User: The target is a UPF0033 domain-containing protein from Oceanospirillales.
Target sequence: MGANVSDLTRQEFTLQLDLKGLSCPLPLLKMKLALKKLEPGQIIYVETSDSGSWQDFHKFTTITDNELISAQECDSSYQFVIKKGS
Starting nanobody: QVQLQESGGGLVAAGGSLRLSCAASGNISRINAMGWYRQAPGKERELVASILNKRSPDYADSVKGRFTISRDNAKNTVYLAMASLKPEDTAVYYCAASRSAIIDRSGRFNPLGAYWGQGTQVTVSS

Predicted structure:
């Protein structure tokens, strides 16, 4: 059992964002808008279904101060846990 | 363990204004989201306005441009300034506070594990 939504709820996400059914570039854009609502150190959980989001989210967190705490693929969806950077 | 106290409701003529207040007390240190919901008779409770931290408030389409949510962290109070009121705004208005929220596939903001106030009646006469 890798880190899944039920296991991660004990870590208290500040915001959960459901982006299943959206195609690129919408998952990345909406996730960036949601991050603007957070204070540094707060954590967002994001769920997507478009395979392009996997690369987009990894690239975004690599080039910004936002930390990708975990990323998983389960069934036909992707789950990301991201910590807001400064 | 969080108590919410609403005030400011009442009867107002169409086109009028009201300001609702909601003061939070108790174990409020981990409250990140606050908002206002309303329920008209025979309808489901719906989001009116919400604010996460002090950023980018969200509004229901039906109230955009007429209602403004604001938050005073020093007083742990959230306000809803309502202008240009219409009879369809008649409802019981509830304050909600939560540690976390979800934005669903429709883009709607929903608190998770929210504390709720008792509600305050707003009646807009035509």
């Amino acid at each position: 059992m890798g880190a899944n939504v039920s296991d991660l709820t004990r870590q208290e996400f500040t915001l959960q964002l459901d982006l299943k059914g959206l195609s690129c570039p919408l998952p990345l854009l909406k996730m960036k808008l949601a991050l603007k609502k957070l204070e540094p150190g707060q954590i967002i959980y994001v769920e997507t279904s478009d395979s392009g989001s996997w690369q987009d989210f990894h690239k975004f967190t690599t080039i910004t101060d936002n930390e990708l705490i975990s990323a998983q693929e389960c069934d036909s969806s992707y789950q990301f846990v991201i910590k807001k950077g400064s | 363990q969080v108590q919410l106290q609403e005030s400011g409701g009442g009867l107002v003529a169409a086109g009028g204004s009201l300001r609702l207040s909601c003061a939070a007390s108790g174990n409020i240190s981990r409250i990140n989201a606050m908002g206002w919901y309303r329920q008209a008779p025979g309808k489901e409770r719906e989001l009116v306005a919400s604010i996460l931290n002090k950023r980018s408030p969200d509004y229901a389409d039906s109230v955009k441009g007429r209602f403004t949510i604001s938050r005073d962290n020093a007083k742990n109070t959230v306000y809803l300034a309502m202008a240009s009121l219409k009879p369809e705004d008649t409802a019981v208005y509830y304050c909600a506070a939560s540690r976390s929220a979800i934005i669903d596939r429709s883009g709607r903001f929903n608190p998770l594990g929210a504390y709720w106030g008792q509600g305050t009646q707003v009646t807009v006469s035509s």
Every structure and every binding outcome discussed here comes from a structure prediction model; no assay has measured any of it. Residues are numbered straight along each chain.

Trial 1 changes three binder residues together: K54D in CDR2, and S98A and G113N in CDR3. None of the three old residues has a consistent contact with the target. Suppose someone swapped in all three. Would that be an upgrade for predicted binding?

Advisor: Yes, an upgrade, by the prediction. All three mutations are kept in the working design. The new D54, A98 and N113 don't hold the target consistently either, and the binder's N32 loses its hydrogen bond to the target's Q42. The contacts therefore don't explain the gain, and nothing here separates the three.

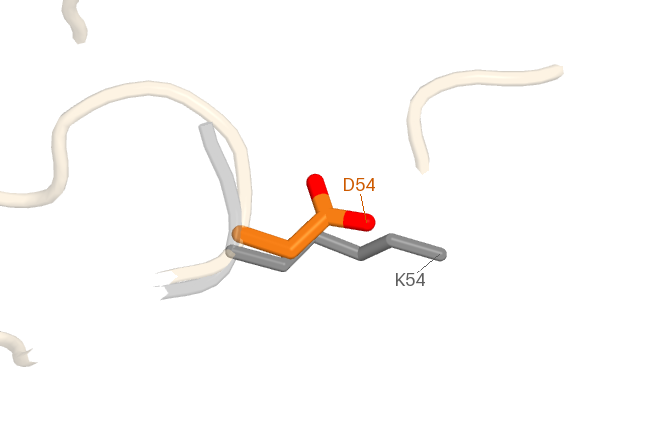
Close-up of K54D, with the old side chain gray and the new one orange; target residues are blue in these views, but none is close enough to be drawn here. Each close-up shows one of several predicted models, with close polar atoms joined by dashes; the text goes by what most predictions agree on, which may be fewer bonds.

User: Trial 2 pairs R30S in CDR1 with R105P in CDR3. In the working design, the binder's R30 has no consistent target contact. R105 is busier: its backbone pairs with the backbone of the target's D18, its side chain hydrogen-bonds to the backbone of K20, and it lies against G21 and L22. I'm curious whether this pair leaves the target bound more firmly, as modelled, than the working design does.

Advisor: No, just as firmly, according to the model, so the working design stays as it was. S30 makes no consistent contact, and P105 loses everything R105 had. Elsewhere, the binder's K75 gains a salt bridge with the target's E39, which may offset part of that loss. With two mutations together, their separate effects stay unknown.

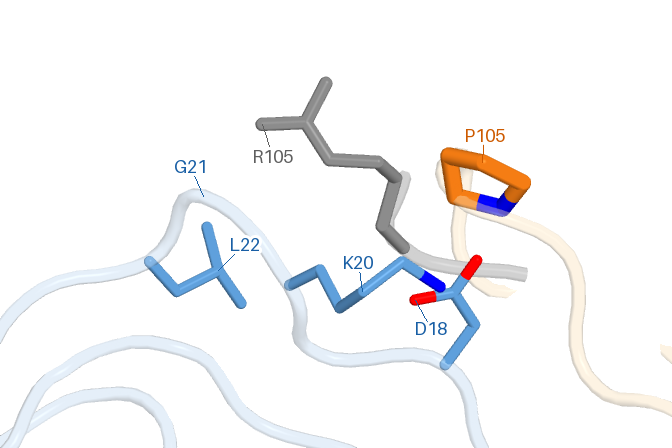
Close-up of R105P, with the target's D18, K20, G21 and L22.

User: Trial 3 combines R55G in CDR2 with L112D and N113S in CDR3. The binder's R55 lies along the target's K37 and E39 and hydrogen-bonds through its side chain to the backbone of L38, though its positive charge also sits near K84. L112 rests against Q16, and N113 touches nothing consistently. Would you be able to tell me whether this trio damages the predicted interface?

Advisor: Yes, predicted binding likely suffers, and badly. The model no longer places the binder with any confidence, so there are no new contacts to interpret. L112D puts a charge where a greasy side chain was, which may contribute, but the trial can't assign blame among the three. None is kept.

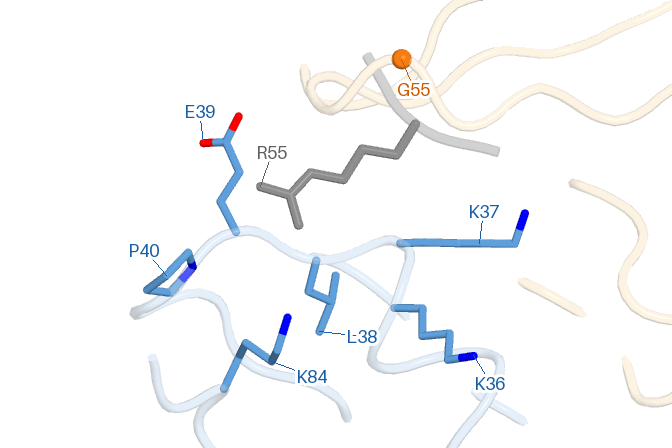
Close-up of R55G, laid onto the earlier design's pose, with the target's K36, K37, L38, E39, P40 and K84.

User: Trial 4 is a single mutation in CDR2, N53H. The binder's N53 uses its side chain to hydrogen-bond to the backbone of the target's K37 and to Q42, and it rests against E39. Give me a call on N53H: keep, cut, or indifferent?

Advisor: Cut; predicted binding worsens by a large margin. H53 keeps only the hydrogen bond to Q42. Its neighbor R55 also loses its contacts with the target's K37, L38 and E39, while R105 gains a backbone hydrogen bond to K30. Histidine is larger than asparagine, and that extra bulk may be what upsets this part of the loop.

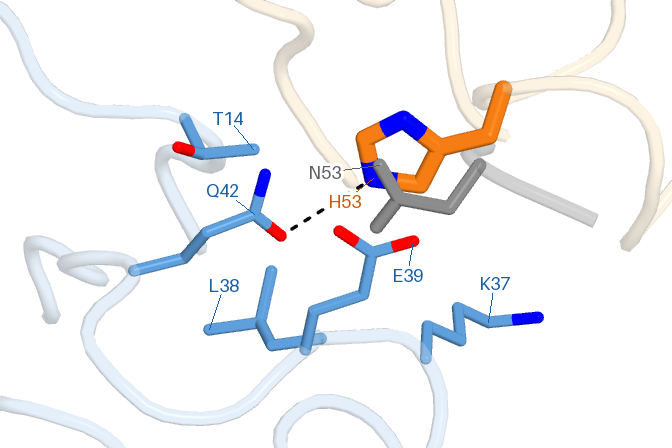
Close-up of N53H, with the target's T14, K37, L38, E39 and Q42.

User: Trial 5 is A114P, near the end of CDR3. The binder's A114 has no consistent contact with the target. Could A114P weaken the predicted interaction?

Advisor: Unlikely; the model expects it to strengthen the interaction, so P114 joins the working design. P114 doesn't touch the target consistently either. Around it, the binder's S56 now rests against the target's K37 and F109 against L15, but R55 loses L38 and E39, and D58 loses its salt bridge with K37. That mixed exchange doesn't account for the improvement.

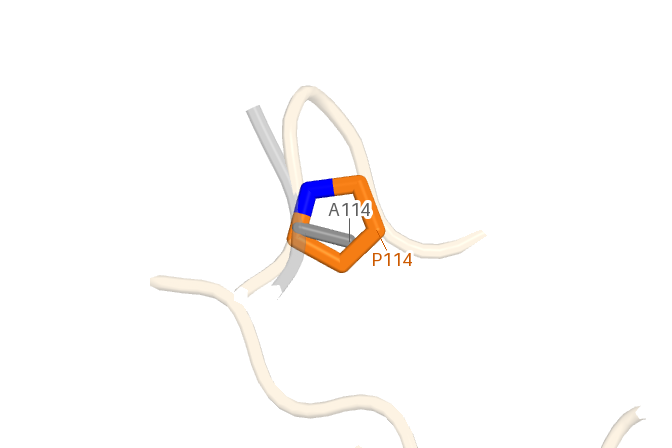
Close-up of A114P, where no target residue is close enough to be drawn.

User: Trial 6 brings together N53H and R55Y in CDR2 and F109W in CDR3. The binder's N53 still hydrogen-bonds to the backbone of the target's K37 and to Q42 and rests against E39. R55 now lies against K37 alone, and F109 against L15. Suppose someone swapped in all three. Would that be a predicted upgrade?

Advisor: No, a downgrade, and a large one in the prediction. H53 keeps both hydrogen bonds but loses E39, Y55 hydrogen-bonds to the backbone of K37, and W109 loses L15. S56 also gives up its contacts with K37. Some contacts appear, including one from S100 to the backbone of F13, but they don't rescue the result. N53H also did poorly alone in an earlier design, though this trial can't single it out.

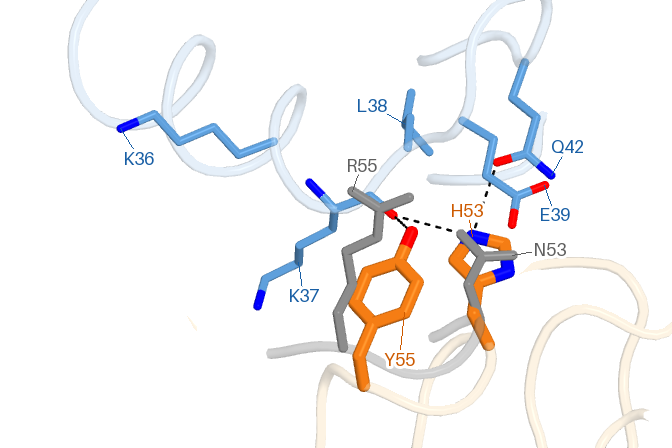
Close-up of N53H and R55Y, with the target's K36, K37, L38, E39 and Q42.

User: Trial 7 is L52R in CDR2. The binder's L52 is a greasy side chain set against the target's L15 and K37. I'm curious whether L52R leaves the target bound more firmly in the model than the working design does.

Advisor: No, far less firmly, by the prediction, and the model loses confidence in where the binder sits. The likely reason is charge: arginine puts a positive group where leucine met a greasy L15 and an already positive K37. The working design keeps L52.

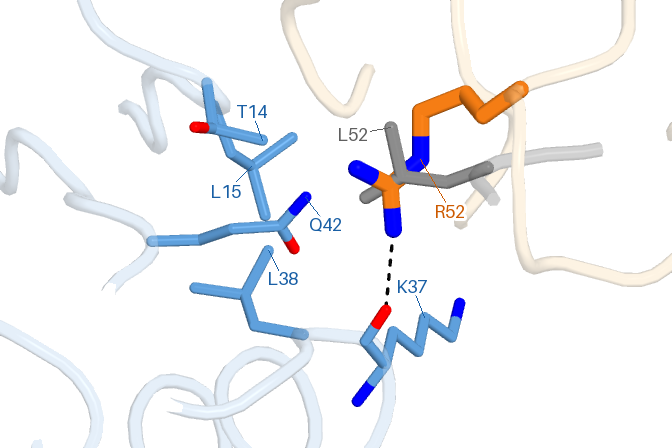
Close-up of L52R, with the target's T14, L15, K37, L38 and Q42.

User: Trial 8 changes two CDR2 residues, N53G and S56L. The binder's N53 holds the target's K37 backbone and Q42 by hydrogen bonds and rests against E39. S56 lies against K37 and makes a backbone hydrogen bond to it. Would you be able to tell me whether the pair damages the predicted interface?

Advisor: Yes, predicted binding likely suffers, again by a lot. G53 has no consistent contact, and L56 still rests against K37 but without the hydrogen bond. The binder's L52 also loses both L15 and K37. New contacts with E12 and F13 don't make up for this in the prediction. Swapping two polar side chains for a bare glycine and a greasy leucine may be the problem, but the two aren't separated.

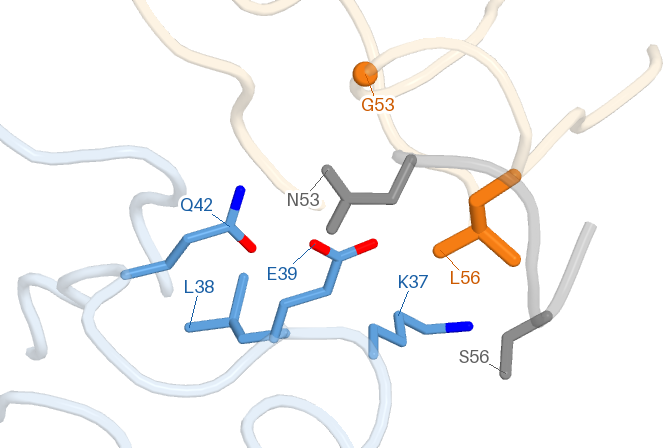
Close-up of N53G and S56L, with the target's K37, L38, E39 and Q42.

User: Trial 9 returns to the binder's L52, still set against the target's L15 and K37, with L52K. Give me a call: keep, cut, or indifferent?

Advisor: Cut; predicted binding worsens greatly, and no reliable placement remains. Lysine, like arginine, brings a positive charge close to the target's K37 and away from what L15 suits, which probably explains the loss.

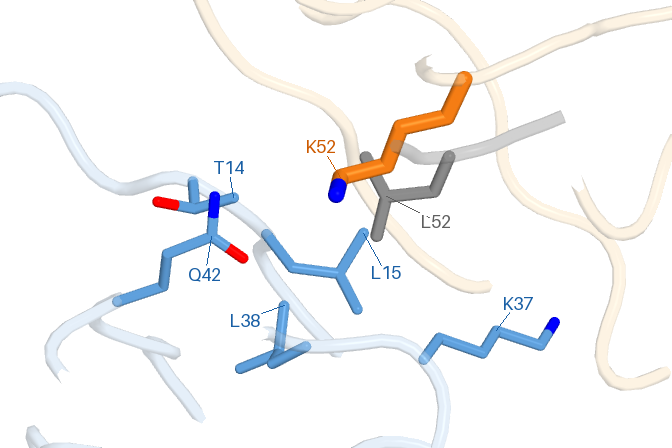
Close-up of L52K, with the target's T14, L15, K37, L38 and Q42.

User: Trial 10 pairs R55Y in CDR2 with L112D in CDR3. The binder's R55 rests against the target's K37, while L112 only grazes Q16. Could the pair weaken the predicted interaction?

Advisor: Yes, the model says it likely weakens it, so neither mutation is kept. Y55 reaches both K37 and E39, and D112 hydrogen-bonds to Q16, so the local contacts look richer. However, the binder's I103 loses its backbone pairing with the target's D18. That loss may matter more, but which mutation leads to it is unclear.

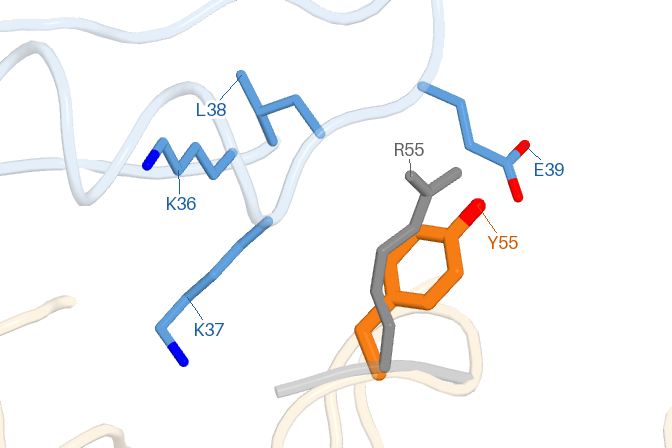
Close-up of R55Y, with the target's K36, K37, L38 and E39.

User: Trial 11 makes three changes: L52T in CDR2, and I102W and R105Q in CDR3. The binder's L52 meets the target's L15 and K37, and I102 rests against Q16. R105 lies against D18 and K20 and hydrogen-bonds to the K20 backbone. Suppose someone swapped in all three. Would that be a predicted upgrade?

Advisor: No, a large downgrade, as modelled, with no dependable pose to read. Threonine is smaller and more polar than leucine, which may cost the greasy contact at 52, but the three changes can't be told apart.

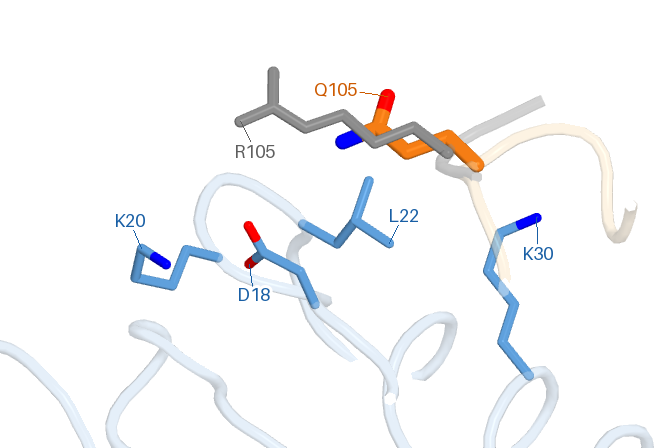
Close-up of R105Q, with the target's D18, K20, L22 and K30.

User: Trial 12 is S100N in CDR3. The binder's S100 rests against the target's T14. I'm curious whether S100N leaves the target bound more firmly, by prediction, than the working design does.

Advisor: No, less firmly, in the model's view, so S100 stays. N100 trades T14 for a side-chain hydrogen bond to the backbone of F13. Asparagine is larger than serine and may fit less well here, though the contacts alone don't settle it.

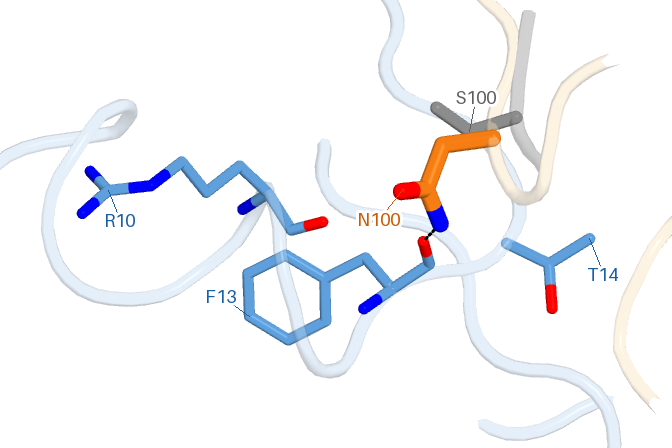
Close-up of S100N, with the target's R10, F13 and T14.

User: Trial 13 joins L52W in CDR2 to S100N and L112S in CDR3. The binder's L52 meets the target's L15 and K37, S100 rests against T14, and L112 grazes Q16. Would you be able to tell me whether this damages the predicted interface?

Advisor: Yes, predicted binding likely suffers severely, and the binder's placement becomes unreliable. Tryptophan is greasy but much bulkier than leucine, so size may be a problem at 52. S100N already did worse alone, and L112S swaps a greasy side chain for a small polar one. Their shares in this loss remain unknown.

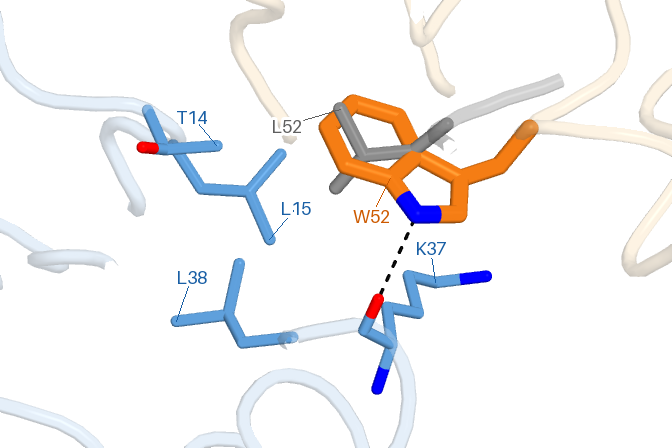
Close-up of L52W, with the target's T14, L15, K37 and L38.

User: Trial 14 tests R55G by itself in CDR2. The binder's R55 rests against the target's K37. Give me a call: keep, cut, or indifferent?

Advisor: Keep; predicted binding improves, and G55 enters the working design. G55 has no consistent contact, and the neighboring N53 loses its contacts with K37, E39 and Q42. In return, S56 hydrogen-bonds to K37 through its side chain, R105 reaches L22, and L112 rests against Q16. Removing a positive charge beside the positive K37 may help.

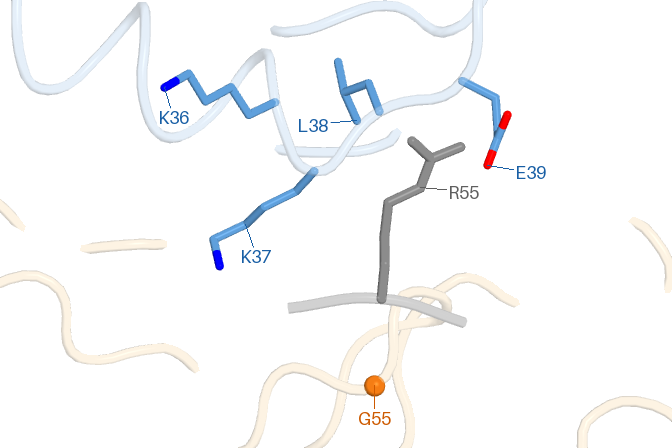
Close-up of R55G, with the target's K36, K37, L38 and E39.

User: Trial 15 combines L52Y and S56K in CDR2 with R105T in CDR3. The binder's L52 meets the target's L15 and K37, and S56 hydrogen-bonds to K37. R105 pairs backbone to backbone with D18, rests against L19 and L22, hydrogen-bonds through its side chain to the K20 backbone, and makes a backbone hydrogen bond to K30. Could this trio weaken the predicted interaction?

Advisor: Yes, the model expects it to weaken it greatly. Y52 still meets L15 and K37, but K56 sets one positive charge near another at K37, and T105 keeps only a contact with D18. The charge clash and the shorter side chain at 105 are both plausible causes, not separable ones.

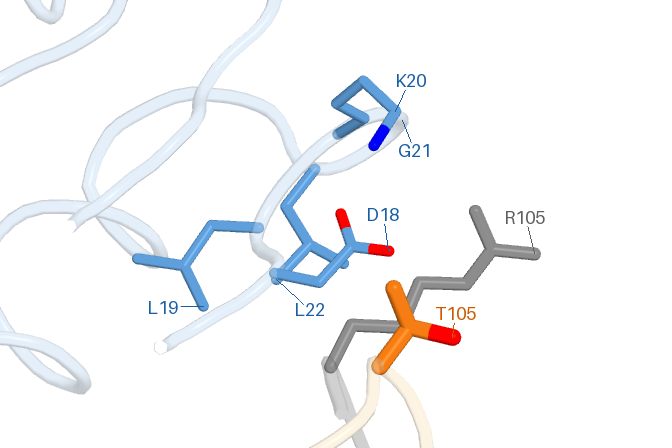
Close-up of R105T, with the target's D18, L19, K20, G21 and L22.

User: Trial 16 pairs A101P with L112F, both in CDR3. The binder's A101 pairs backbone to backbone with the target's T14 and Q16, and L112 rests against Q16. Suppose someone swapped in both. Would that be a predicted upgrade?

Advisor: Yes, an upgrade, in the model's estimate, and both mutations are kept. P101 retains the pairing with Q16 but not T14. F112 now lies against D7, R10 and Q11, and S100 gains hydrogen bonds to the backbones of R10 and F13. The larger aromatic side chain at 112 probably explains its wider reach, but the pair shares the credit.

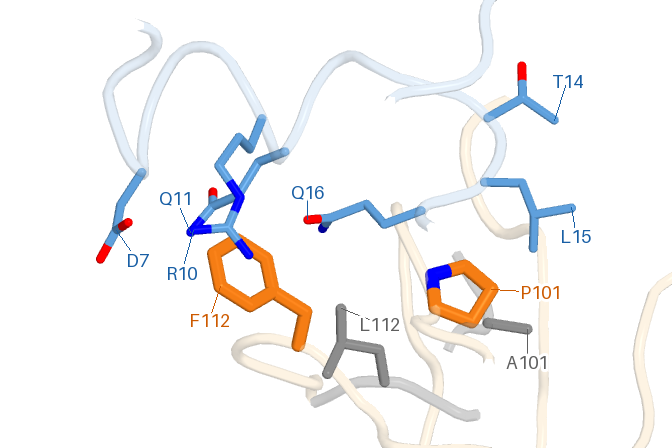
Close-up of L112F and A101P, with the target's D7, R10, Q11, T14, L15 and Q16.

User: Trial 17 pairs S56K in CDR2 with I102F in CDR3. The binder's S56 hydrogen-bonds to the target's K37, and I102 rests against Q16. I'm curious whether this leaves the target bound more firmly, as predicted, than the working design does.

Advisor: No, far less firmly, by the prediction, and the pose can't be trusted. Lysine at 56 again brings a positive charge toward K37, a likely problem, while the effect of I102F can't be isolated. Neither is kept.

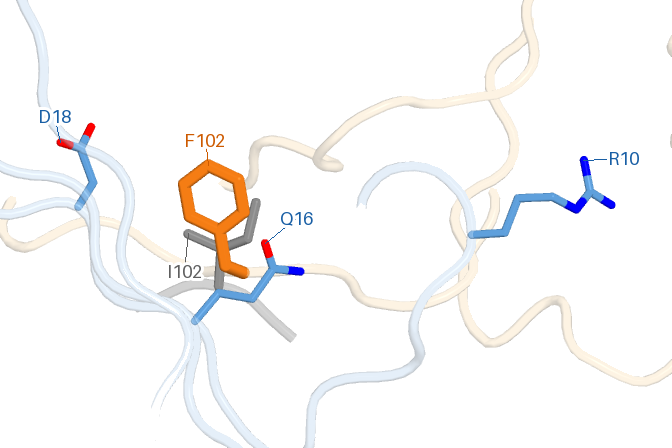
Close-up of I102F, with the target's R10, Q16 and D18.

User: Which design is the overall best, and how does it differ from the start?

Advisor: It is the working design from trial 16, predicted to bind far better than the start. It carries K54D, R55G, S98A, A101P, L112F, G113N and A114P.
Final design: QVQLQESGGGLVAAGGSLRLSCAASGNISRINAMGWYRQAPGKERELVASILNDGSPDYADSVKGRFTISRDNAKNTVYLAMASLKPEDTAVYYCAAARSPIIDRSGRFNPFNPYWGQGTQVTVSS

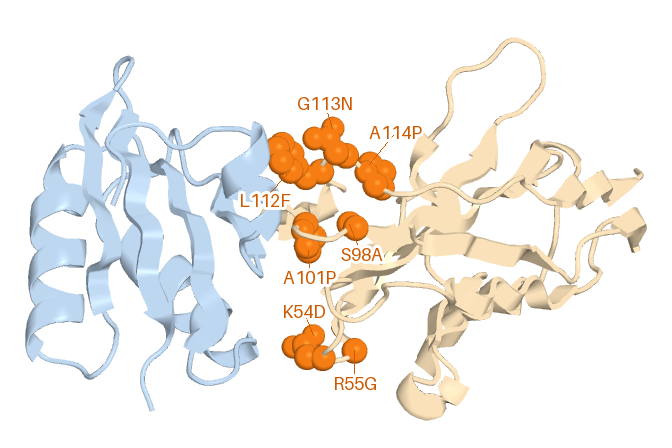
The whole final complex, with the target pale blue, the binder pale orange, and the side chains that differ from the start shown as orange spheres.

User: What does this target want from a binder?

Advisor: The predictions favor a CDR3 that runs along the target's strand from L15 to D18. The binder's I103 rests against L15, L17 and K37 and pairs by backbone with Q16 and D18; it was never varied. At 105, arginine pairs with D18 and reaches the K20 backbone. Glutamine and threonine there appeared only in losing groups, and proline only in a tie, so its importance is likely but unproven.

Around the target's K37, the predictions favor a leucine at 52, since arginine and lysine each failed alone and threonine, tryptophan and tyrosine failed in company. They also favor a small polar serine at 56, an aspartate at 54, which forms a salt bridge with K37 in the final model, and glycine at 55. Extra positive charge here is best avoided. Histidine at 53 is a poor bet, even though N53 itself has no consistent contact in the final model.

Near the target's helix, phenylalanine at 112 reaches D7, R10 and Q11, though its gain came together with proline at 101. Aspartate at 112 only ever appeared in losing groups. Serine at 100 is favored over asparagine, and R30 offers a positive charge to the target's E12. Finally, A114P improved the prediction without touching the target, so positions outside the contact surface deserve attention too.